User: How can a binder grip a site where exposed strand backbone lies among positive charges, polar loops and oily side chains? The target is archaeal 50S ribosomal protein L14e.

Target: MIDAGRVCTKKTGRDTGERCVIINVLDDTFVEIVTKGRKQARKVNISHLVPLDQTVDPKSEEQIKAALSTA

Starting minibinder: NNEDEPISKEDMRQVIRAIHKVVPMLKKKYPHVSDDNVDMLEEKKRGGVITVLLELVNVLPDAKEQVAIIELKDGKIIRAYAEFDGERVEL

Backbone model:
Amino acid sequence: MIDAGRVCTKKTGRDTGERCVIINVLDDTFVEIVTKGRKQARKVNISHLVPLDQTVDPKSEEQIKAALSTA
Amino acid sequence: NNEDEPISKEDMRQVIRAIHKVVPMLKKKYPHVSDDNVDMLEEKKRGGVITVLLELVNVLPDAKEQVAIIELKDGKIIRAYAEFDGERVEL
């Protein structure tokens, strides 16, 4: 399920293989994500993401950082 | 940025609509292109004009940098072009 707080991995494009967290859903095509190496949220295509069976509070910087730090 | 304006929720809806219009324009020149070939990199609003920088993914396999630029005003595309390794292609 694609929703805010969803932990994902990028499957194509820049940062392929990186873990990310969806912080906002923009429409059926685009979401905003945060990644470990970027301070600013990116807007990416949902089809470039693989959703994982993990969610966090999208407003909790601590939960997001913890999810992104897991190897 | 003194002159950059915030991007509102309505502005973002206009951006997303514009991206969906640009994908068919790209497809006319590059028939394999779909929504899957586009990501957003950056958007800025200045003077009522929204400039959107898009990452193009695998549009020309030999190009290392592939982007599209869209300029919007009042919900209308006023300019759209692609760049492949610095070479501009008008859309």

Model: It has to replace the water around polar groups while covering the oily ones. This design lays its first strand along a target strand, with its first helix alongside. All structures and binding outcomes here are computed estimates, and none has been measured. Each trial makes one swap in the parent, the best design so far.

User: What does D36E do to recognition of the target?

Model: Predicted recognition is essentially the same, so the parent stays. In a binder loop, Asp36 hydrogen-bonds to target Ser47 and makes a backbone bond to target His48. Glutamate keeps only the latter, suggesting the Ser47 bond is dispensable.

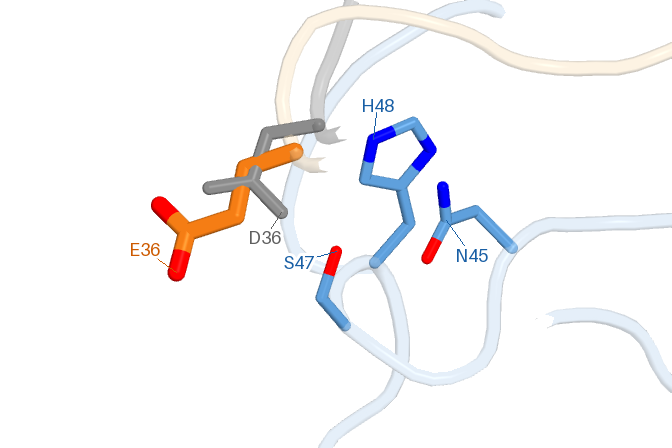
D36E beside target Asn45, Ser47 and His48, with the old side chain gray, the new one orange and target residues blue. The close-ups each come from a single predicted structure, whose polar contacts are dashed; the description keeps to bonds found in a majority of the models.

User: Would D39N tighten or loosen the grip?

Model: Loosen it, by prediction. Asp39, in the binder's first strand, forms a salt bridge with target Lys10, hydrogen-bonds to target His48 and the Asn45 backbone, and touches Val44. Asparagine yields no reliable bound arrangement. Its shape is similar, so the missing charge probably matters.

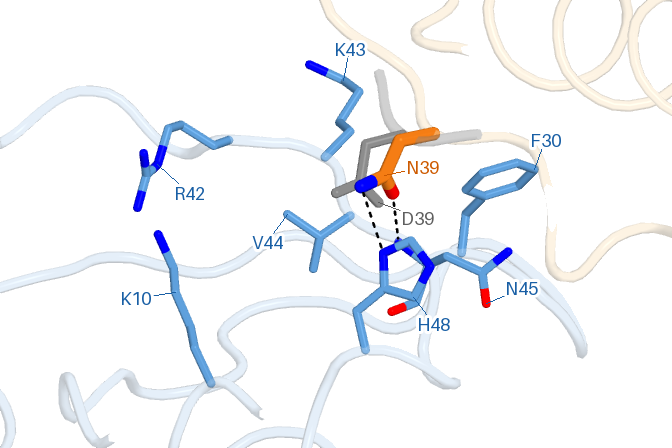
D39N among target residues including Lys10, Val44, Asn45 and His48.

User: Does the E43L variant hold on as well as the parent?

Model: No, it is predicted to hold less well. Glu43, further along that strand, rests against target Lys43 and pairs with its charge. Leucine cannot supply that pairing, which may be why the binder's placement becomes uncertain.

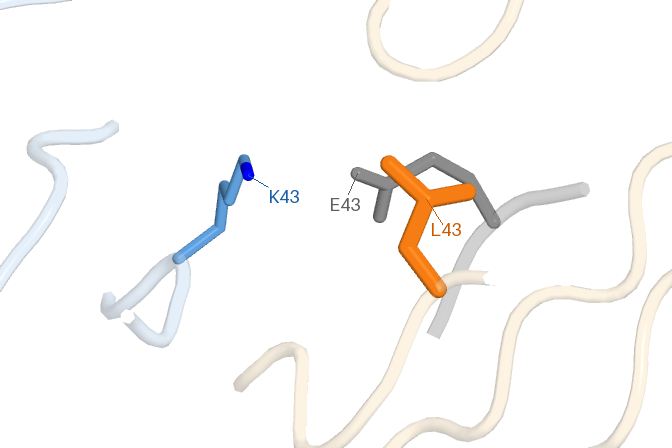
E43L beside target Lys43.

User: True or false: D35Y would cost some binding.

Model: True, predicted binding drops. Binder loop residue Asp35 makes a backbone hydrogen bond to target Asn45, and with tyrosine no dependable complex emerges. Tyrosine has the same backbone, so that contact alone doesn't explain the loss.

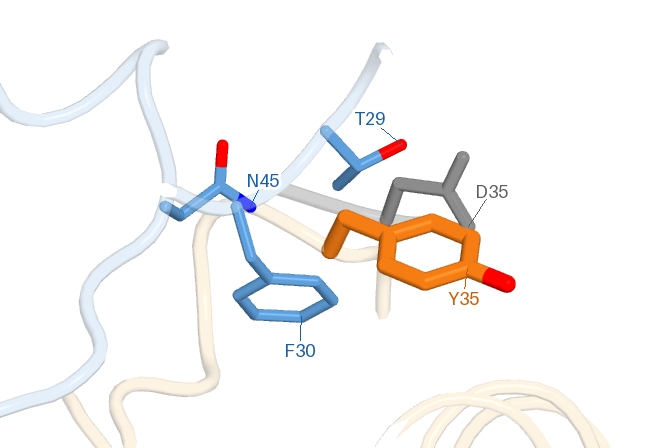
D35Y near target Thr29, Phe30 and Asn45.

User: How would I16Y change the interaction?

Model: It is expected to weaken it. Ile16, on the binder's first helix, nestles against target Leu26, Asp27 and Phe30. The variant has no convincing placement, perhaps because tyrosine's long ring fits this space poorly. The starting design remains the parent.

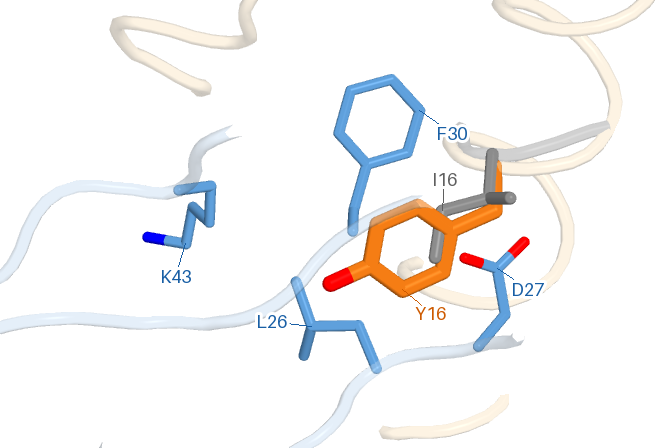
I16Y laid onto the parent's pose, with target Leu26, Asp27, Phe30 and Lys43.

User: Does V38F make the binder less effective?

Model: No, more effective in the prediction, and it becomes the parent. Valine and phenylalanine at this loop position both make a backbone hydrogen bond to target Asn45. The ring offers more oily surface, but no new contact accounts for the gain.

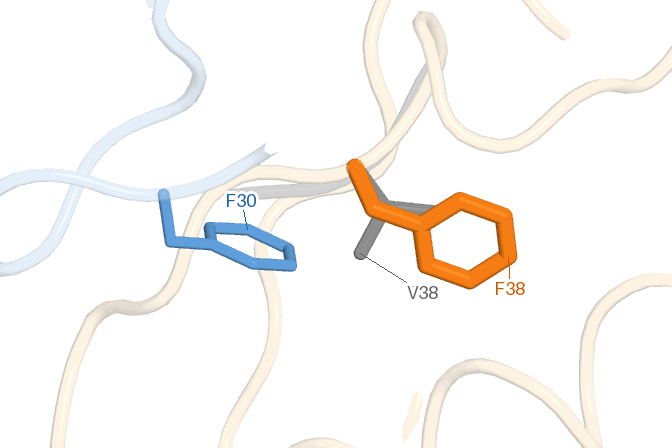
V38F near target Phe30.

User: How does M40I affect recognition?

Model: Modelled recognition hardly changes, so methionine stays. Both side chains reach from the binder's first strand to target Phe30 and Lys43, and backbone pairing with Lys43 persists. A backbone bond to target Arg42 disappears at little apparent cost.

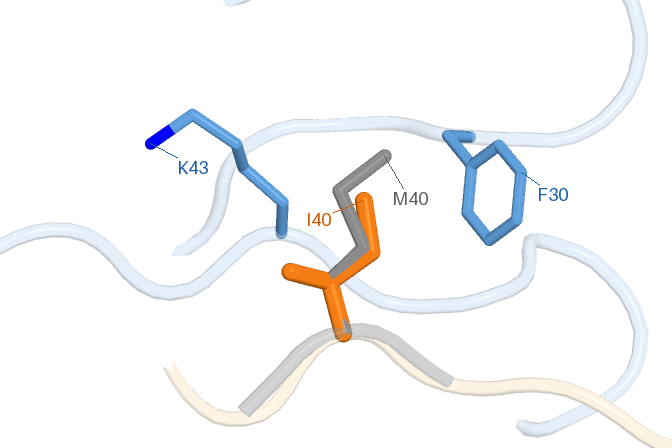
M40I beside target Phe30 and Lys43.

User: Would the grip be tighter or looser with D36S?

Model: Likely neither, as computed, and the parent stands. Serine, like glutamate, gives up the bond to target Ser47 and keeps the backbone bond to target His48. The side chain seems to matter little here.

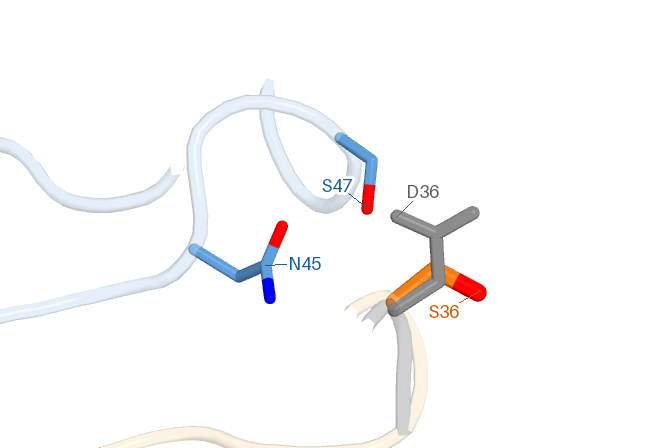
D36S near target Asn45 and Ser47.

User: Does the binder hold on as well with E55L?

Model: Yes, and far better by prediction, making this the parent. Glu55, in the binder's second strand, touches target Gly13 and Arg14, bonds to the Arg14 backbone and forms a salt bridge with Arg42. Leucine simply leans on Arg14.

The first strand also rearranges. Binder Asp39 leaves target Val44 for Gly13 and the Arg14 backbone, and now bonds to the Asn45 backbone through its own backbone. Binder Met40 leaves target Phe30. Removing glutamate may free the Arg14 backbone for Asp39, allowing a better overall fit.

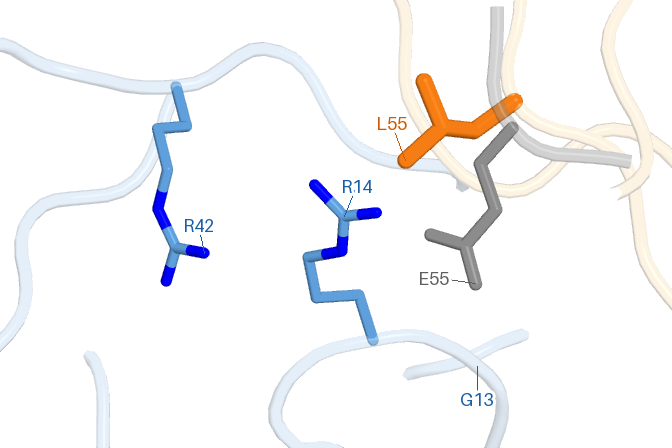
E55L with target Gly13, Arg14 and Arg42.

User: True or false: L41F would sacrifice some binding.

Model: False; it gains predicted binding and is carried forward. Binder Leu41, initially against target Arg14, touches target Phe30 and Lys43 in this parent and pairs with the Lys43 backbone. That is binder Met40's former role, suggesting the strand has slid by one residue.

Phenylalanine keeps these contacts and plausibly covers Phe30 better. Binder Ile16, His20 and Val57 also gain contact with target Leu26, Thr29 and Thr12, respectively.

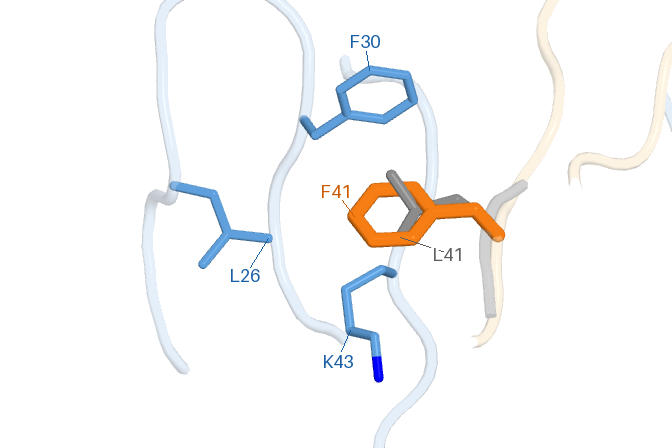
L41F with target Leu26, Phe30 and Lys43.

User: What would F38E do to the interaction?

Model: It would greatly weaken the modelled interaction. In this parent, binder Phe38 lies against target Phe30 while keeping its backbone bond to Asn45. Glutamate leaves no trustworthy bound structure, probably because a charge is a poor partner for an oily ring.

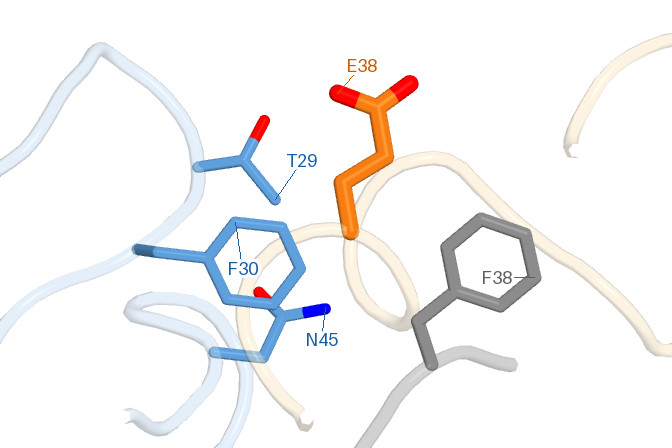
F38E laid onto the parent's pose, with target Thr29, Phe30 and Asn45.

User: Is the binder less effective with I19L?

Model: No, about equally effective as computed, so isoleucine stays. Either oily isomer reaches target Phe30 from the binder's first helix. A new contact between binder Asp35 and target Thr29 brings no clear benefit.

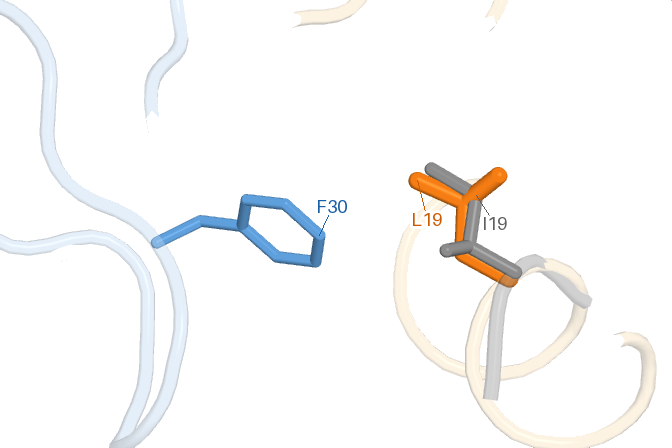
I19L beside target Phe30.

User: What is the effect of F38Y on recognition?

Model: Predicted recognition suffers. Tyrosine keeps the backbone bond to target Asn45 but loses contact with target Phe30, and binder Val57 leaves target Thr12. The added hydroxyl may stop the ring from settling in, so being aromatic seems insufficient.

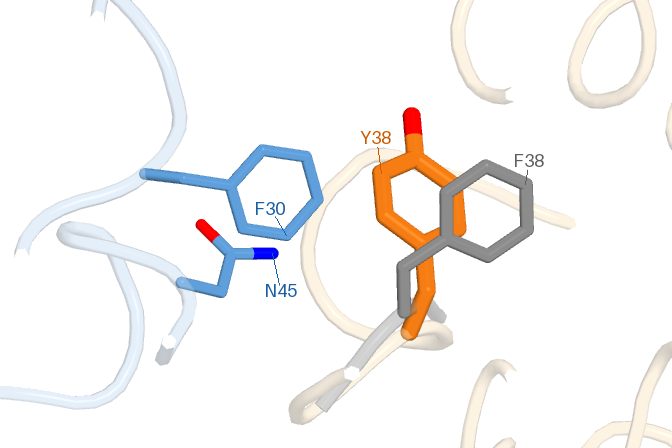
F38Y near target Phe30 and Asn45.

User: On the current parent, would D36E tighten or loosen the grip?

Model: Neither appreciably, in the prediction, so aspartate stays. Again the bond to target Ser47 goes and the backbone bond to target His48 survives. This position's tolerance appears to outlast the changes around it.

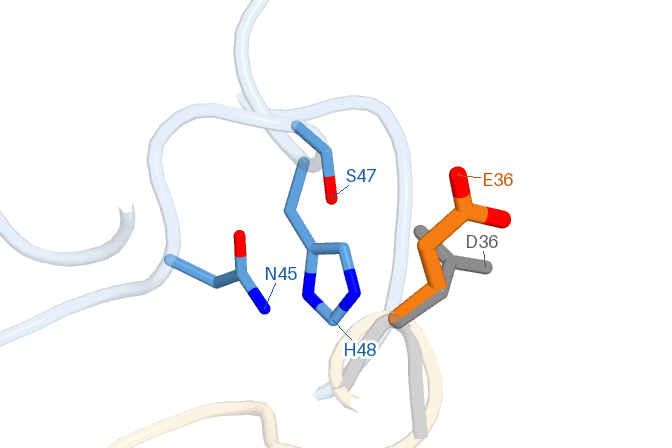
D36E in the current parent, with target Asn45, Ser47 and His48.

User: Does the H20F variant keep as good a hold?

Model: Yes, its predicted hold is about as good, and the parent is unchanged. His20, on the binder's first helix, hydrogen-bonds to target Asp27 and touches Thr29. Phenylalanine keeps Thr29 and trades the bond for contact with target Phe30, apparently an even exchange.

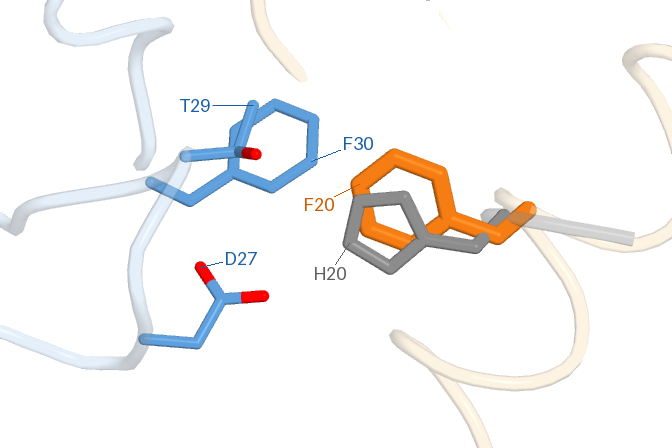
H20F with target Asp27, Thr29 and Phe30.

User: True or false: D39G would forfeit some binding.

Model: True, computed binding falls. Binder Asp39 ties together target Lys10, Gly13, Arg14, Asn45 and His48, whereas glycine only grazes target Phe30, Val44, Asn45 and His48. Binder Met40 and Leu55 also lose target Arg14, and binder Val57 loses target Thr12. As with asparagine, the missing carboxylate is a likely cause.

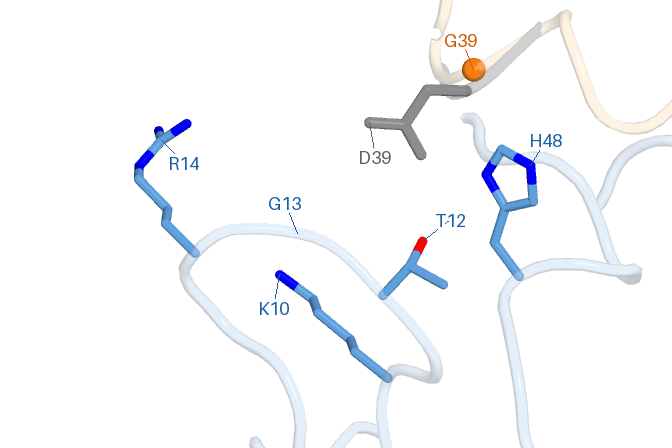
D39G with target Lys10, Thr12, Gly13, Arg14 and His48.

User: How would F41Q alter the interaction?

Model: It is predicted to weaken it sharply. Glutamine preserves the packing and backbone pairing with target Lys43 but loses Phe30. On the binder's helix, Ile16 loses target Leu26 and Asp27, and Ile19 loses Phe30. Binder Phe41 may therefore organize an oily cluster joining strand, helix and target.

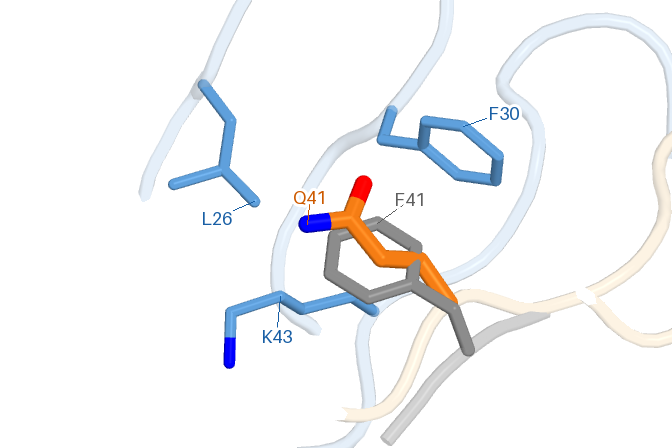
F41Q near target Leu26, Phe30 and Lys43.

User: Does F41A render the binder less effective?

Model: Yes, less effective as modelled. Alanine also keeps target Lys43 and loses Phe30. Binder Ile16 leaves target Asp27 for Phe30 and Lys43, while binder Val57 loses target Thr12. Ile16 may partly fill the vacancy, which could explain a milder loss than with glutamine.

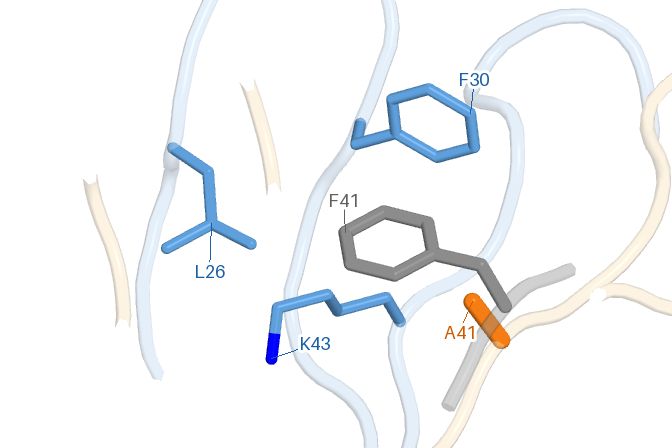
F41A near target Leu26, Phe30 and Lys43.

User: Which design comes out best overall?

Model: The one carrying V38F, E55L and L41F. It is predicted to bind far better than the start, with a confidently modelled interface.

Final design: NNEDEPISKEDMRQVIRAIHKVVPMLKKKYPHVSDDNFDMFEEKKRGGVITVLLLLVNVLPDAKEQVAIIELKDGKIIRAYAEFDGERVEL

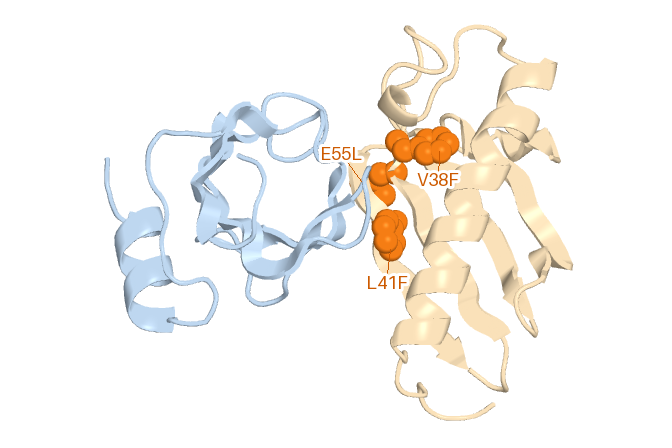
The final complex, with the target pale blue, the binder pale orange and side chains that differ from the start as orange spheres.

User: What does this target want from a binder?

Model: The predictions favor a strand paired with the backbone of target Lys43 and Asn45, with acidic side chains at binder positions 39 and 43 meeting target Lys10 and Lys43. They favor phenylalanines at binder positions 38 and 41 around target Phe30, supported by aliphatic helix residues at 16 and 19. At binder position 55, leucine against target Arg14 is preferred to glutamate, despite the lost salt bridge.

Binder positions 20 and 36 tolerate the swaps tried. The predictions argue against removing the charge at binder positions 39 or 43, placing tyrosine at 16, 35 or 38, or shrinking 41 to alanine. Above all, they disfavor glutamate at 38 and glutamine at 41, where target Phe30 appears to need oily cover.